# Editing an antibody Fv against the HTH CENPB-type domain of TIGD7

The starting design is an antibody Fv with no reliably predicted position on its target, the HTH CENPB-type domain of human Tigger transposable element-derived protein 7. All structures and effects described here are computational predictions, and no binding was measured.

Target: KRKRTTGAKYGDVDDAVYMWYQQKRSAGVPVRGVELQAAAERFARCFGRTDFKASTGWLFRFRNRHAIGNRK

Starting design: VH: EVQLVQSGAEVKKPGASVKVSCKASGYSFDDTVYHWVRQAPGQGLEWIGGILPEINETKYRQKFQGRVTMTADTSTSTVYMELSSLRSEDTAVYYCARGDDDDDDYYFSHSLAVWGQGTLVTVSS VL: DVQVTQSPSSLSASVGDRVTITCRSSQSIYDSNNIYYVSWYLHKPGKAPQLLIYEASKRASGVPDRFSGSGSGTDFTLTISSLQPEDFATYYCMQFYSRLLTFGQGTKVEIK

Predicted structure:
């Protein structure tokens, strides 16, 4: 079951992280959770979302939004 | 040290397009936003838009939406700004700029620490 | 969109004078940590703009101590404590908000 979050406040950060993740995966580069969190905070700064925090809760929800499992 | 070197001056007729390049050298190229800013004669600085090459993500000032396209070529560390349907009001010096990626992360997208030398674009009949 | 207004549009001052330029935003824009993404630039004809102040009050690398920034909410100030001959230029404030950069209209500082 896939559902986009209705909280669009940080949708630009979410989309950027997912695009970045897809690029890493297509290049065969593994991406860990801490790397997703770091990318999210970097893109948030780039986008002026200075109140954004890439918490472990955010990471959990991010993976669910994009159907990113713990597949290897 | 990051440096930005822009392409040379251009003379165009109304209705034409111009594409200005901005080559970055130094540290990492693609993990910061490159901004384009212009100054028309007798006018102030005007932000046009920006591009984040890492993910090819762009944002433009509404005034320019539909006439401006920004692109990046990672293999040459170059960003481009193309402005179409030129009018005499587009005569200006065009600058590219970016933040510094020094230990001060606050430079990234919210201040313009590094500037290109500027490119004069003249639109005249 | 945020509107950014500088005052004055121009001023004349002597070497050694204290100069104050103000920048007013149409909205108060800050994050939960009270950080304001307001920066100040110096621009001389024929040269690229130069960053002086970022985050409202932090001096950029290599910028002399005579330049300082302050402010909060919608009102921000650039101060030059003792004007030098090389400081005559046009000064711009710029505000970063929601991926957009907005420059003030500029303040021309002329040396008497």
């Amino acid at each position: 079951k896939r559902k986009r979050t209705t909280g669009a406040k940080y949708g630009d950060v979410d989309d950027a992280v997912y695009m970045w993740y897809q690029q890493k995966r297509s290049a065969g580069v593994p991406v860990r959770g801490v790397e997703l969190q770091a990318a999210a905070e970097r893109f948030a700064r780039c986008f002026g979302r200075t109140d954004f925090k890439a918490s472990t809760g955010w990471l959990f929800r991010f993976r669910n939004r994009h159907a990113i499992g713990n597949r290897k | 040290e990051v440096q930005l070197v822009q392409s040379g001056a251009e003379v165009k007729k109304p209705g034409a397009s111009v594409k200005v390049s901005c080559k970055a050298s130094g540290y990492s190229f693609d993990d910061t936003v490159y901004h384009w800013v212009r100054q028309a004669p007798g006018q102030g600085l005007e932000w046009i838009g920006g591009i984040l090459p890492e993910i090819n993500e762009t944002k433009y000032r509404q005034k320019f939406q539909g006439r401006v396209t920004m692109t990046a070529d990672t293999s040459t560390s170059t960003v481009y700004m193309e402005l179409s349907s030129l009018r005499s009001e587009d005569t200006a010096v065009y600058y590219c700029a970016r933040g510094d990626d020094d230990d001060d992360d606050y430079y990234f997208s919210h201040s313009l620490a590094v500037w290109g030398q500027g490119t004069l674009v003249t639109v005249s009949s | 969109d945020v509107q950014v207004t500088q005052s004055p549009s121009s001023l004349s001052a002597s070497v050694g004078d204290r100069v104050t330029i103000t920048c007013r935003s149409s909205q108060s824009i800050y994050d939960s940590n009270n950080i304001y993404y307001v920066s100040w630039y110096l621009h001389k004809p024929g040269k690229a703009p130069q960053l002086l102040i970022y985050e409202a009050s932090k001096r950029a690398s290599g910028v002399p101590d005579r330049f300082s920034g302050s402010g909060s909410g919608t009102d921000f100030t650039l101060t030059i404590s003792s004007l030098q001959p090389e400081d005559f230029a046009t000064y711009y404030c710029m505000q970063f908000y929601s991926r957009l950069l907005t420059f003030g209209q500029g303040t021309k500082v002329e040396i008497k």

HC and LC mark the binder's heavy and light chains, and other residues belong to the target. Numbering is sequential along each chain.

## HC Ile55 to Val

The first design changes HC Ile55, a CDR-H2 residue with no assignable contacts, to Val. The modelled interaction gets stronger, and this becomes the running best. The valine nestles against Ala16, Met19, Trp20 and Phe43, suggesting that this hydrophobic patch on the target's helices accommodates the shorter branched side chain more easily.

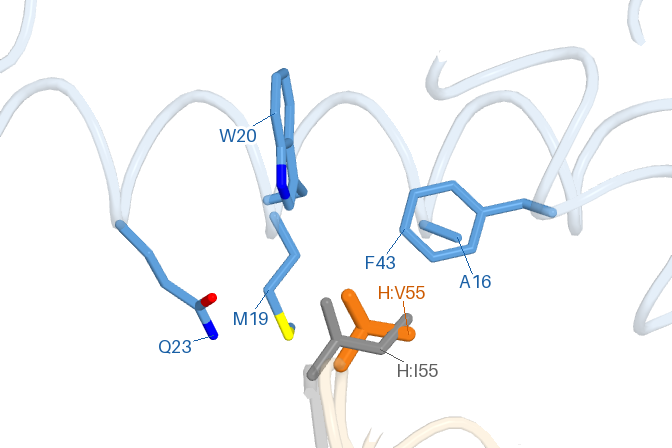
HC Ile55 (gray) to Val (orange), with target Ala16, Met19, Trp20, Gln23 and Phe43 in blue. The close-ups each come from a single predicted structure, whose polar contacts are dashed; a bond that most other predictions lack is treated as absent in the text.

## LC Asp31 to Trp, LC Arg99 to Ile

LC Asp31 rests on Thr50, while LC Arg99 forms a salt bridge with Asp12 and lies against Phe47. Replacing them with Trp and Ile is predicted to diminish binding. The pose becomes uncertain, possibly because isoleucine offers Asp12 no polar partner, though either edit could be responsible.

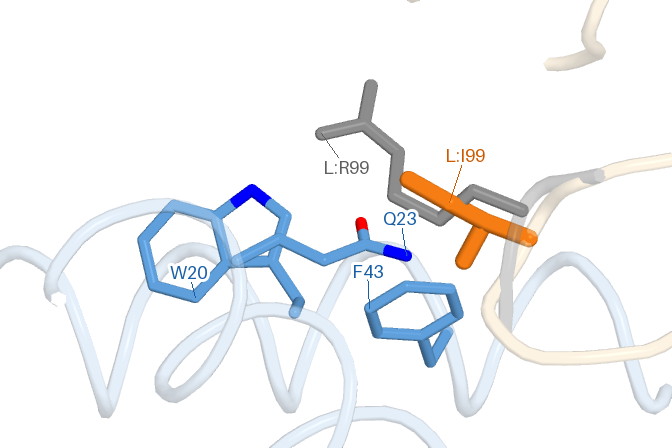
LC Arg99 to Ile with Trp20, Gln23 and Phe43, the earlier binder superposed on the new pose.

## HC Phe108 to Tyr, LC Asp31 to Tyr, LC Lys58 to Ser

Of the residues replaced, only LC Asp31 has a steady partner, Thr50. With two tyrosines and a serine in place, the modelled interaction weakens. No dependable pose remains to show which edit is at fault.

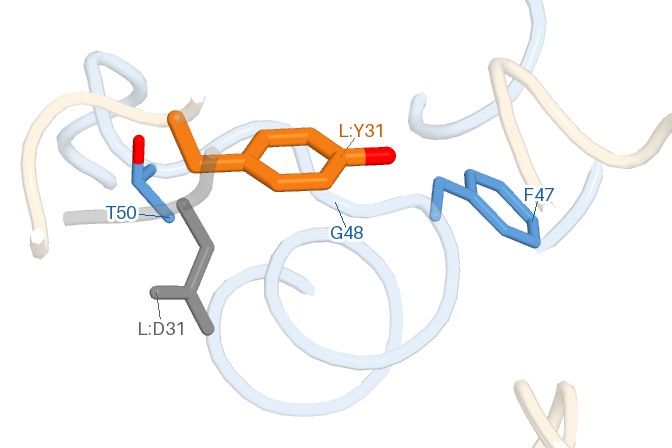
LC Asp31 to Tyr with Phe47, Gly48 and Thr50, the earlier binder superposed on the new pose.

## LC Arg99 to Gln

Gln removes the charge that LC Arg99 presents to Asp12. Predicted binding is about the same, and the edit is not kept. Glutamine hydrogen-bonds to Asp12 and preserves the packing and backbone hydrogen bond with Phe47, so a neutral donor appears sufficient, although new HC contacts may also compensate.

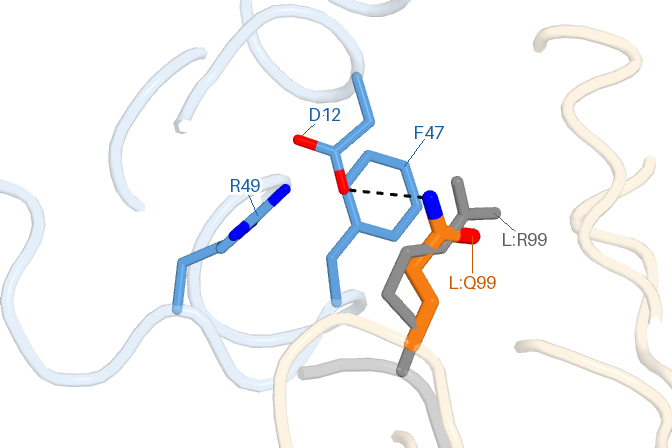
LC Arg99 to Gln with Asp12, Phe47 and Arg49.

## LC Asp31 to Asn

LC Asp31, against Thr50, becomes its amide counterpart. The modelled interaction holds level, leaving the running best in place. Asparagine keeps the Thr50 contact, which suggests that the charge matters little here.

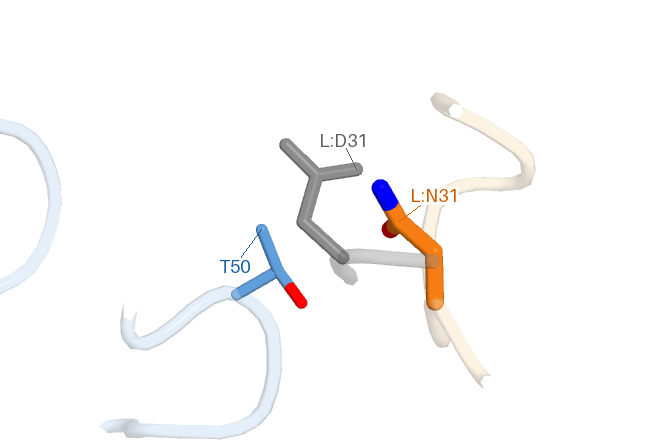
LC Asp31 to Asn with Thr50.

## LC Asp31 to Tyr, LC Phe96 to Tyr

Tyrosines replace LC Asp31, on Thr50, and LC Phe96, on Phe47 and Gly48. Predicted binding falls, and the Fv loses its defined placement. An added hydroxyl may fit poorly at LC position 96, but the two edits are not separated.

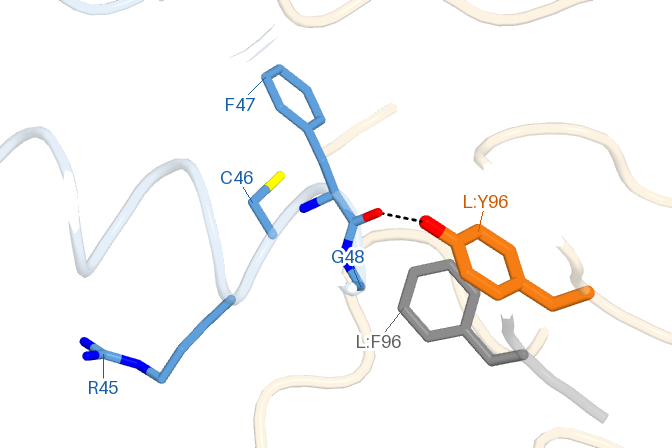
LC Phe96 to Tyr with Arg45, Cys46, Phe47 and Gly48.

## LC Ser98 to Asp

LC Ser98 hydrogen-bonds to Arg49 and, backbone to backbone, to Gly48. Changing it to Asp makes little predicted difference and is not carried forward. Aspartate forms a salt bridge with Arg49, but LC Arg99 stops packing against Asp12, which may offset the gain.

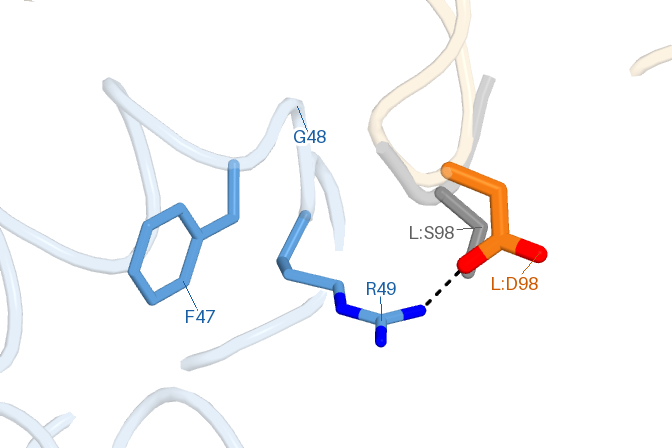
LC Ser98 to Asp with Phe47, Gly48 and Arg49.

## HC Gly99 to Asp, LC Phe96 to Tyr

HC Gly99 has no lasting target contact, whereas LC Phe96 meets Phe47 and Gly48. Together, Asp and Tyr are predicted to diminish binding. The pose is again unresolved, adding to the suspicion about LC Tyr96, although replacing glycine could also distort CDR-H3.

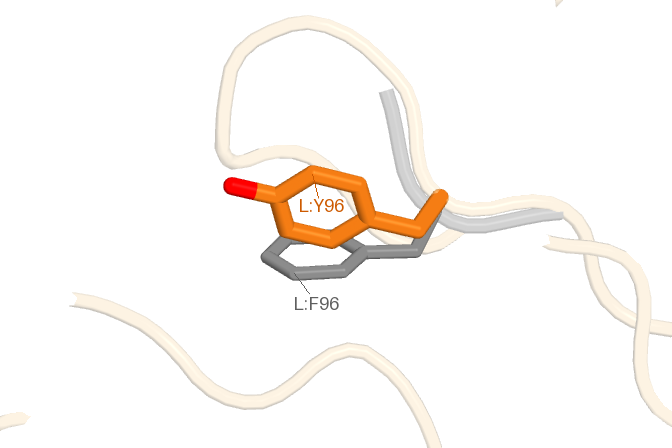
LC Phe96 to Tyr, the earlier binder superposed on the new pose, with no target residue near enough to draw.

## LC Ile29 to Tyr, LC Arg99 to Asp

This design puts Tyr at LC Ile29, which grazes Thr50, and Asp at LC Arg99, the partner of Asp12. The modelled interaction gets weaker, with no settled pose. Repulsion between the new aspartate and Asp12 is a plausible contributor.

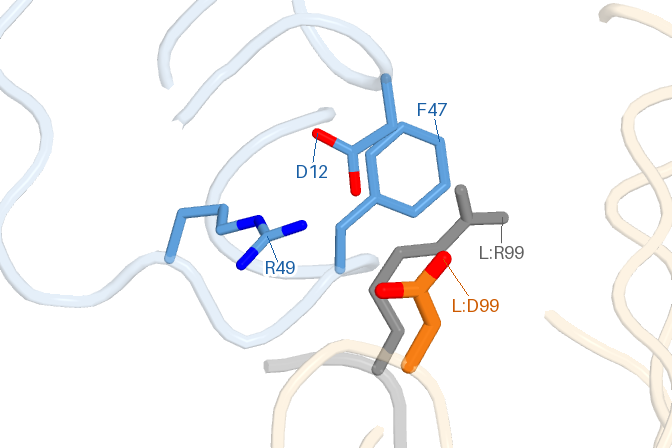
LC Arg99 to Asp with Asp12, Phe47 and Arg49.

## LC Ile29 to Thr

Here LC Ile29, in marginal contact with Thr50, is changed alone to Thr. Predicted binding declines and the placement becomes unreliable. So faint a contact does not explain the loss; isoleucine may instead help shape CDR-L1.

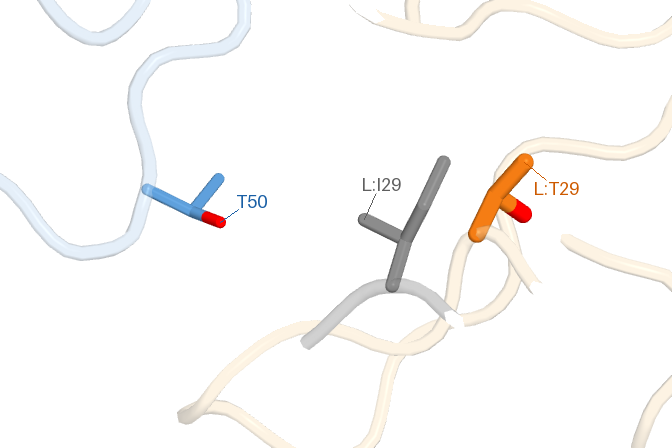
LC Ile29 to Thr with Thr50.

## HC Asp31 to Glu, HC Phe108 to Tyr, LC Ile29 to Thr

Before these edits, HC Asp31 brushes Arg42 and Cys46, HC Phe108 has no regular partner, and LC Ile29 grazes Thr50. The design roughly matches the running best in predicted binding and is set aside. HC Tyr108 lies against Arg45 and hydrogen-bonds to it, and this and other new HC contacts may balance a cost from LC Thr29.

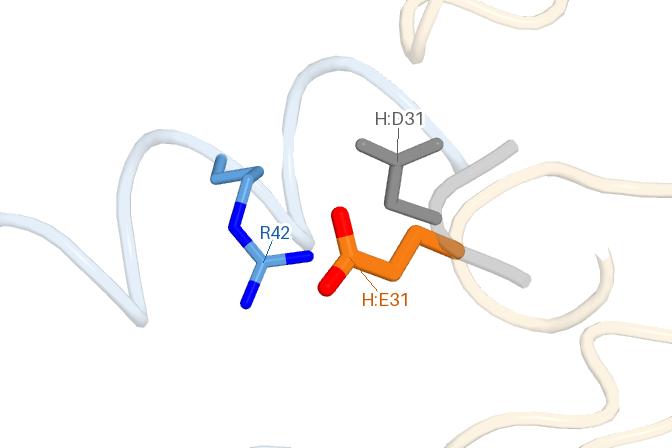
HC Asp31 to Glu with Arg42.

## HC Asp31 to Glu, HC Glu57 to Asn, LC Asp31 to Tyr

Three acidic residues change: HC Asp31 near Arg42 and Cys46, HC Glu57 on Phe47, and LC Asp31 on Thr50. The combination is predicted to boost binding and becomes the running best. HC Asn57 stays on Phe47, HC Glu31 skims Cys46, and LC Tyr31 has no consistent contact, so the contacts do not account for the gain. Removing negative charge near Asp12 and Asp15 is one possible reason.

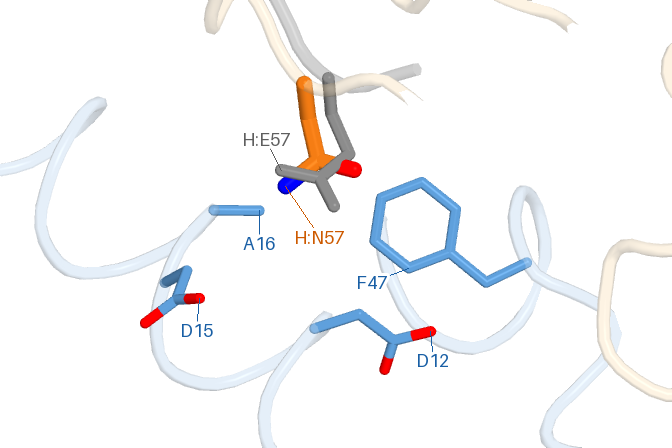
HC Glu57 to Asn with Asp12, Asp15, Ala16 and Phe47.

## HC Asn56 to Ser, HC Asp101 to Thr, HC Phe108 to Tyr

None of the three original residues steadily engages the target. Replacing them weakens the modelled interaction. The new residues make no steady contact either, so the effect is probably indirect: despite some gains elsewhere, HC Val55 loses Phe43 and LC Phe96 loses Phe47.

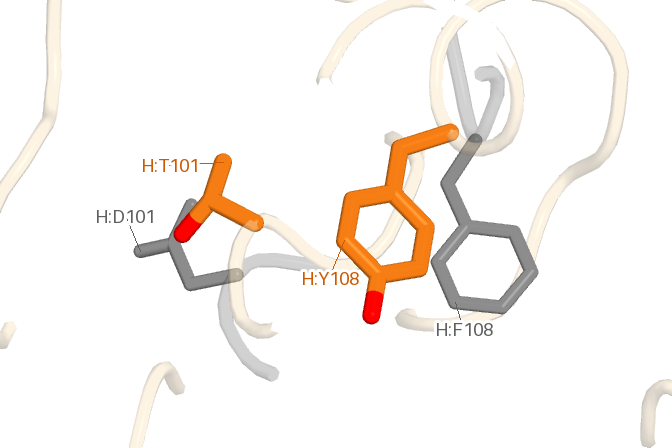
HC Phe108 to Tyr and HC Asp101 to Thr, with no target residue near enough to draw.

## HC Tyr107 to Arg, HC Phe108 to Tyr

In CDR-H3, Arg replaces HC Tyr107, which just reaches Arg45, and Tyr replaces the unengaged HC Phe108. The modelled interaction gets much stronger, and both edits enter the running best. HC Tyr108 settles on Arg45 and Cys46, HC His110 gains packing with Cys46, and LC Ser32 adds hydrogen bonds to Thr50. HC Arg107 has no stable target contact. Since earlier designs with HC Tyr108 show no net gain, the pair may act together to reposition the loop.

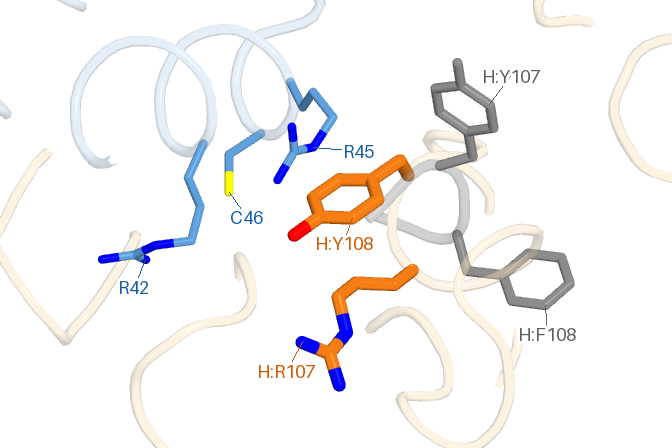
HC Tyr107 to Arg and HC Phe108 to Tyr with Arg42, Arg45 and Cys46, the earlier binder superposed on the new pose.

## HC Glu31 to Arg, LC Arg99 to Gly

HC Glu31 lightly contacts Arg42 and Cys46, and LC Arg99 pairs with Asp12 while lying against Phe47 and Arg49. With Arg and Gly in their places, predicted binding drops sharply. HC Arg31 brings positive charge close to Arg42, and LC Gly99 loses the salt bridge and scarcely reaches Phe47. Both changes may contribute.

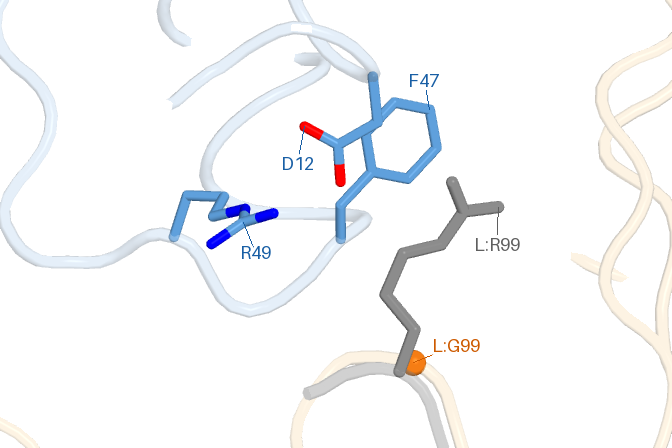
LC Arg99 to Gly with Asp12, Phe47 and Arg49.

## HC Asn57 to Asp, HC His110 to Phe, LC Ser98 to Asp

HC Asn57 sits on Phe47, HC His110 meets Cys46 and hydrogen-bonds to the Arg45 backbone, and LC Ser98 grazes Arg49. The three edits leave the modelled interaction essentially unchanged and are not adopted. HC Asp57 and LC Asp98 form salt bridges with Arg4 and Arg49, respectively, and HC Phe110 spans Cys46 to Gly48. Lost hydrogen bonds to Arg45 and Thr50 may cancel these gains.

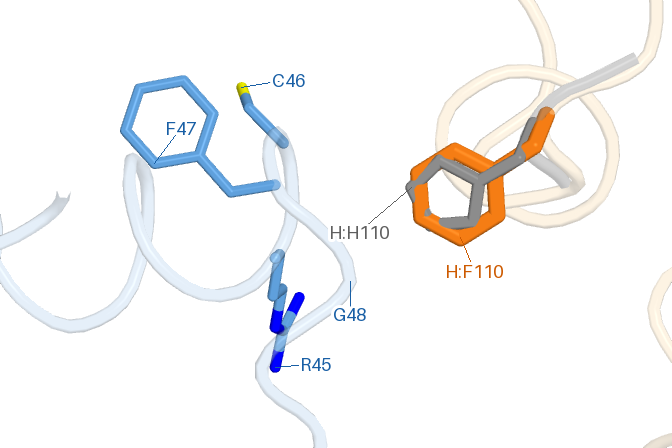
HC His110 to Phe with Arg45, Cys46, Phe47 and Gly48.

## HC Asn56 to Gly, HC Tyr106 to Asp, LC Ile29 to Thr

These edits fall on residues that lack persistent target contacts in the running best. Binding is predicted to diminish. The replacements gain no steady partners, and HC Glu54 loses its backbone hydrogen bond to Gln23, perhaps through a change in loop shape.

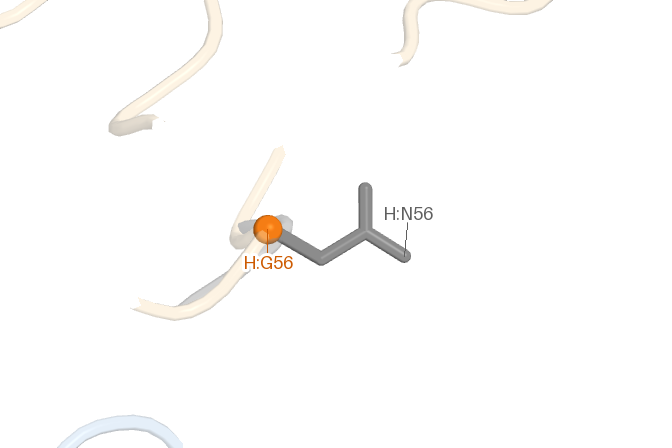
HC Asn56 to Gly, with no target residue near enough to draw.

## LC Arg99 to Tyr

Tyr alone replaces LC Arg99, which contacts Asp12, Phe47 and Arg49. The modelled interaction becomes much weaker. Tyrosine holds Phe47 but engages neither Asp12 nor Arg49, and LC Ser32 loses hydrogen bonds to Thr50. Given the earlier tolerance of Gln, this position seems to need a flexible polar side chain that reaches Asp12.

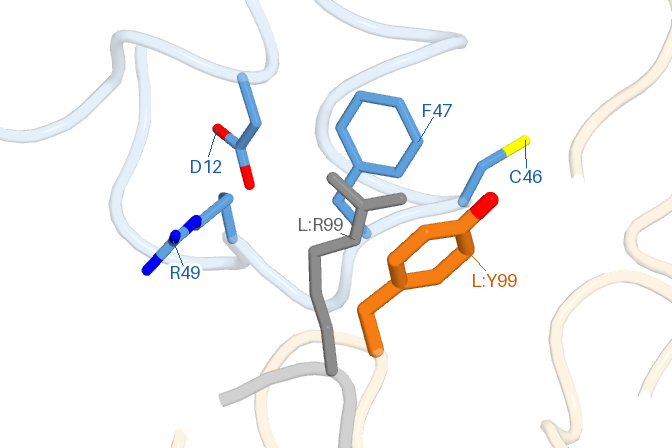
LC Arg99 to Tyr with Asp12, Cys46, Phe47 and Arg49.

## HC Glu31 to Asp, HC Asp105 to Gly, LC Phe96 to Tyr

HC Glu31 brushes Arg42 and Cys46, HC Asp105 has no steady partner, and LC Phe96 rests on Gly48. Editing all three lowers predicted binding. LC Tyr96 hydrogen-bonds to the backbone of Phe47 and Gly48, but HC Tyr108 and HC His110 both lose Cys46. The hydroxyl may displace CDR-H3, though the new glycine could also unsettle it.

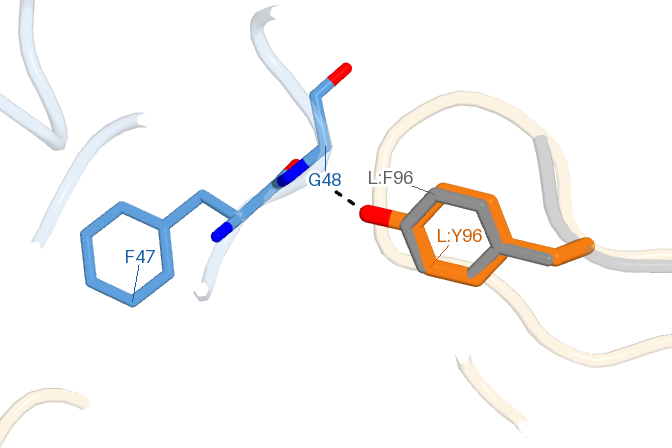
LC Phe96 to Tyr with Phe47 and Gly48.

## The final design

The best design overall is the one formed by adding HC Tyr107 to Arg and HC Phe108 to Tyr. It also carries HC Ile55 to Val, HC Asp31 to Glu, HC Glu57 to Asn and LC Asp31 to Tyr. Its modelled interaction is far stronger than that of the start, and its interface is predicted with confidence.

Final design: VH: EVQLVQSGAEVKKPGASVKVSCKASGYSFDETVYHWVRQAPGQGLEWIGGILPEVNNTKYRQKFQGRVTMTADTSTSTVYMELSSLRSEDTAVYYCARGDDDDDDYRYSHSLAVWGQGTLVTVSS VL: DVQVTQSPSSLSASVGDRVTITCRSSQSIYYSNNIYYVSWYLHKPGKAPQLLIYEASKRASGVPDRFSGSGSGTDFTLTISSLQPEDFATYYCMQFYSRLLTFGQGTKVEIK

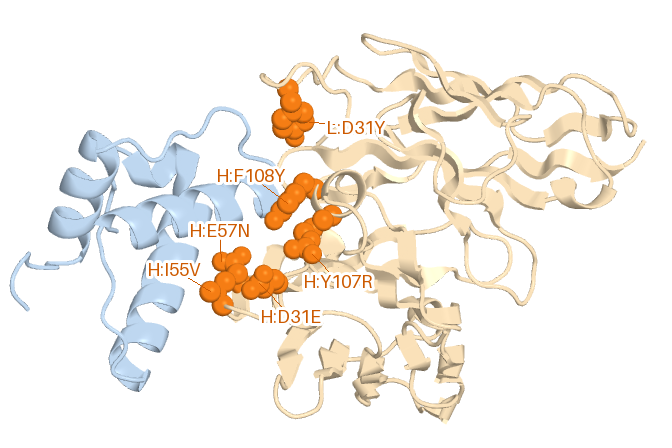
The final complex, with the target pale blue, the binder pale orange and side chains that differ from the start as orange spheres.

## What the target wants from a binder

The predictions favor a hydrophobic center supplied by CDR-H2: compact HC Val55 against Ala16, Met19, Trp20 and Phe43, and HC Leu52 across Phe43 and Phe47. Beside them, HC Asn57 contacts Phe47 and acidic HC Glu54 pairs with Arg42. Ring side chains suit the helix end at Arg45 and Cys46, where HC His110 joins HC Tyr108, whose predicted benefit appears only alongside HC Arg107.

On the light chain, they favor a long hydrogen-bond donor at position 99 facing Asp12, either Arg or, in an earlier background, Gln. LC Phe96 covers Gly48, small polar LC Ser32 hydrogen-bonds to Thr50 and Asp51, and LC Tyr31 and LC Asn33 lie against Thr50.

The predictions argue against Tyr at LC position 99 and, from combined edits only, against Gly, Ile or Asp there, Tyr at LC position 96 and positive charge beside Arg42. Residues with little direct contact, such as LC Ile29, are not necessarily free to change, and extra salt bridges to Arg49 or Arg4 come with no net predicted gain.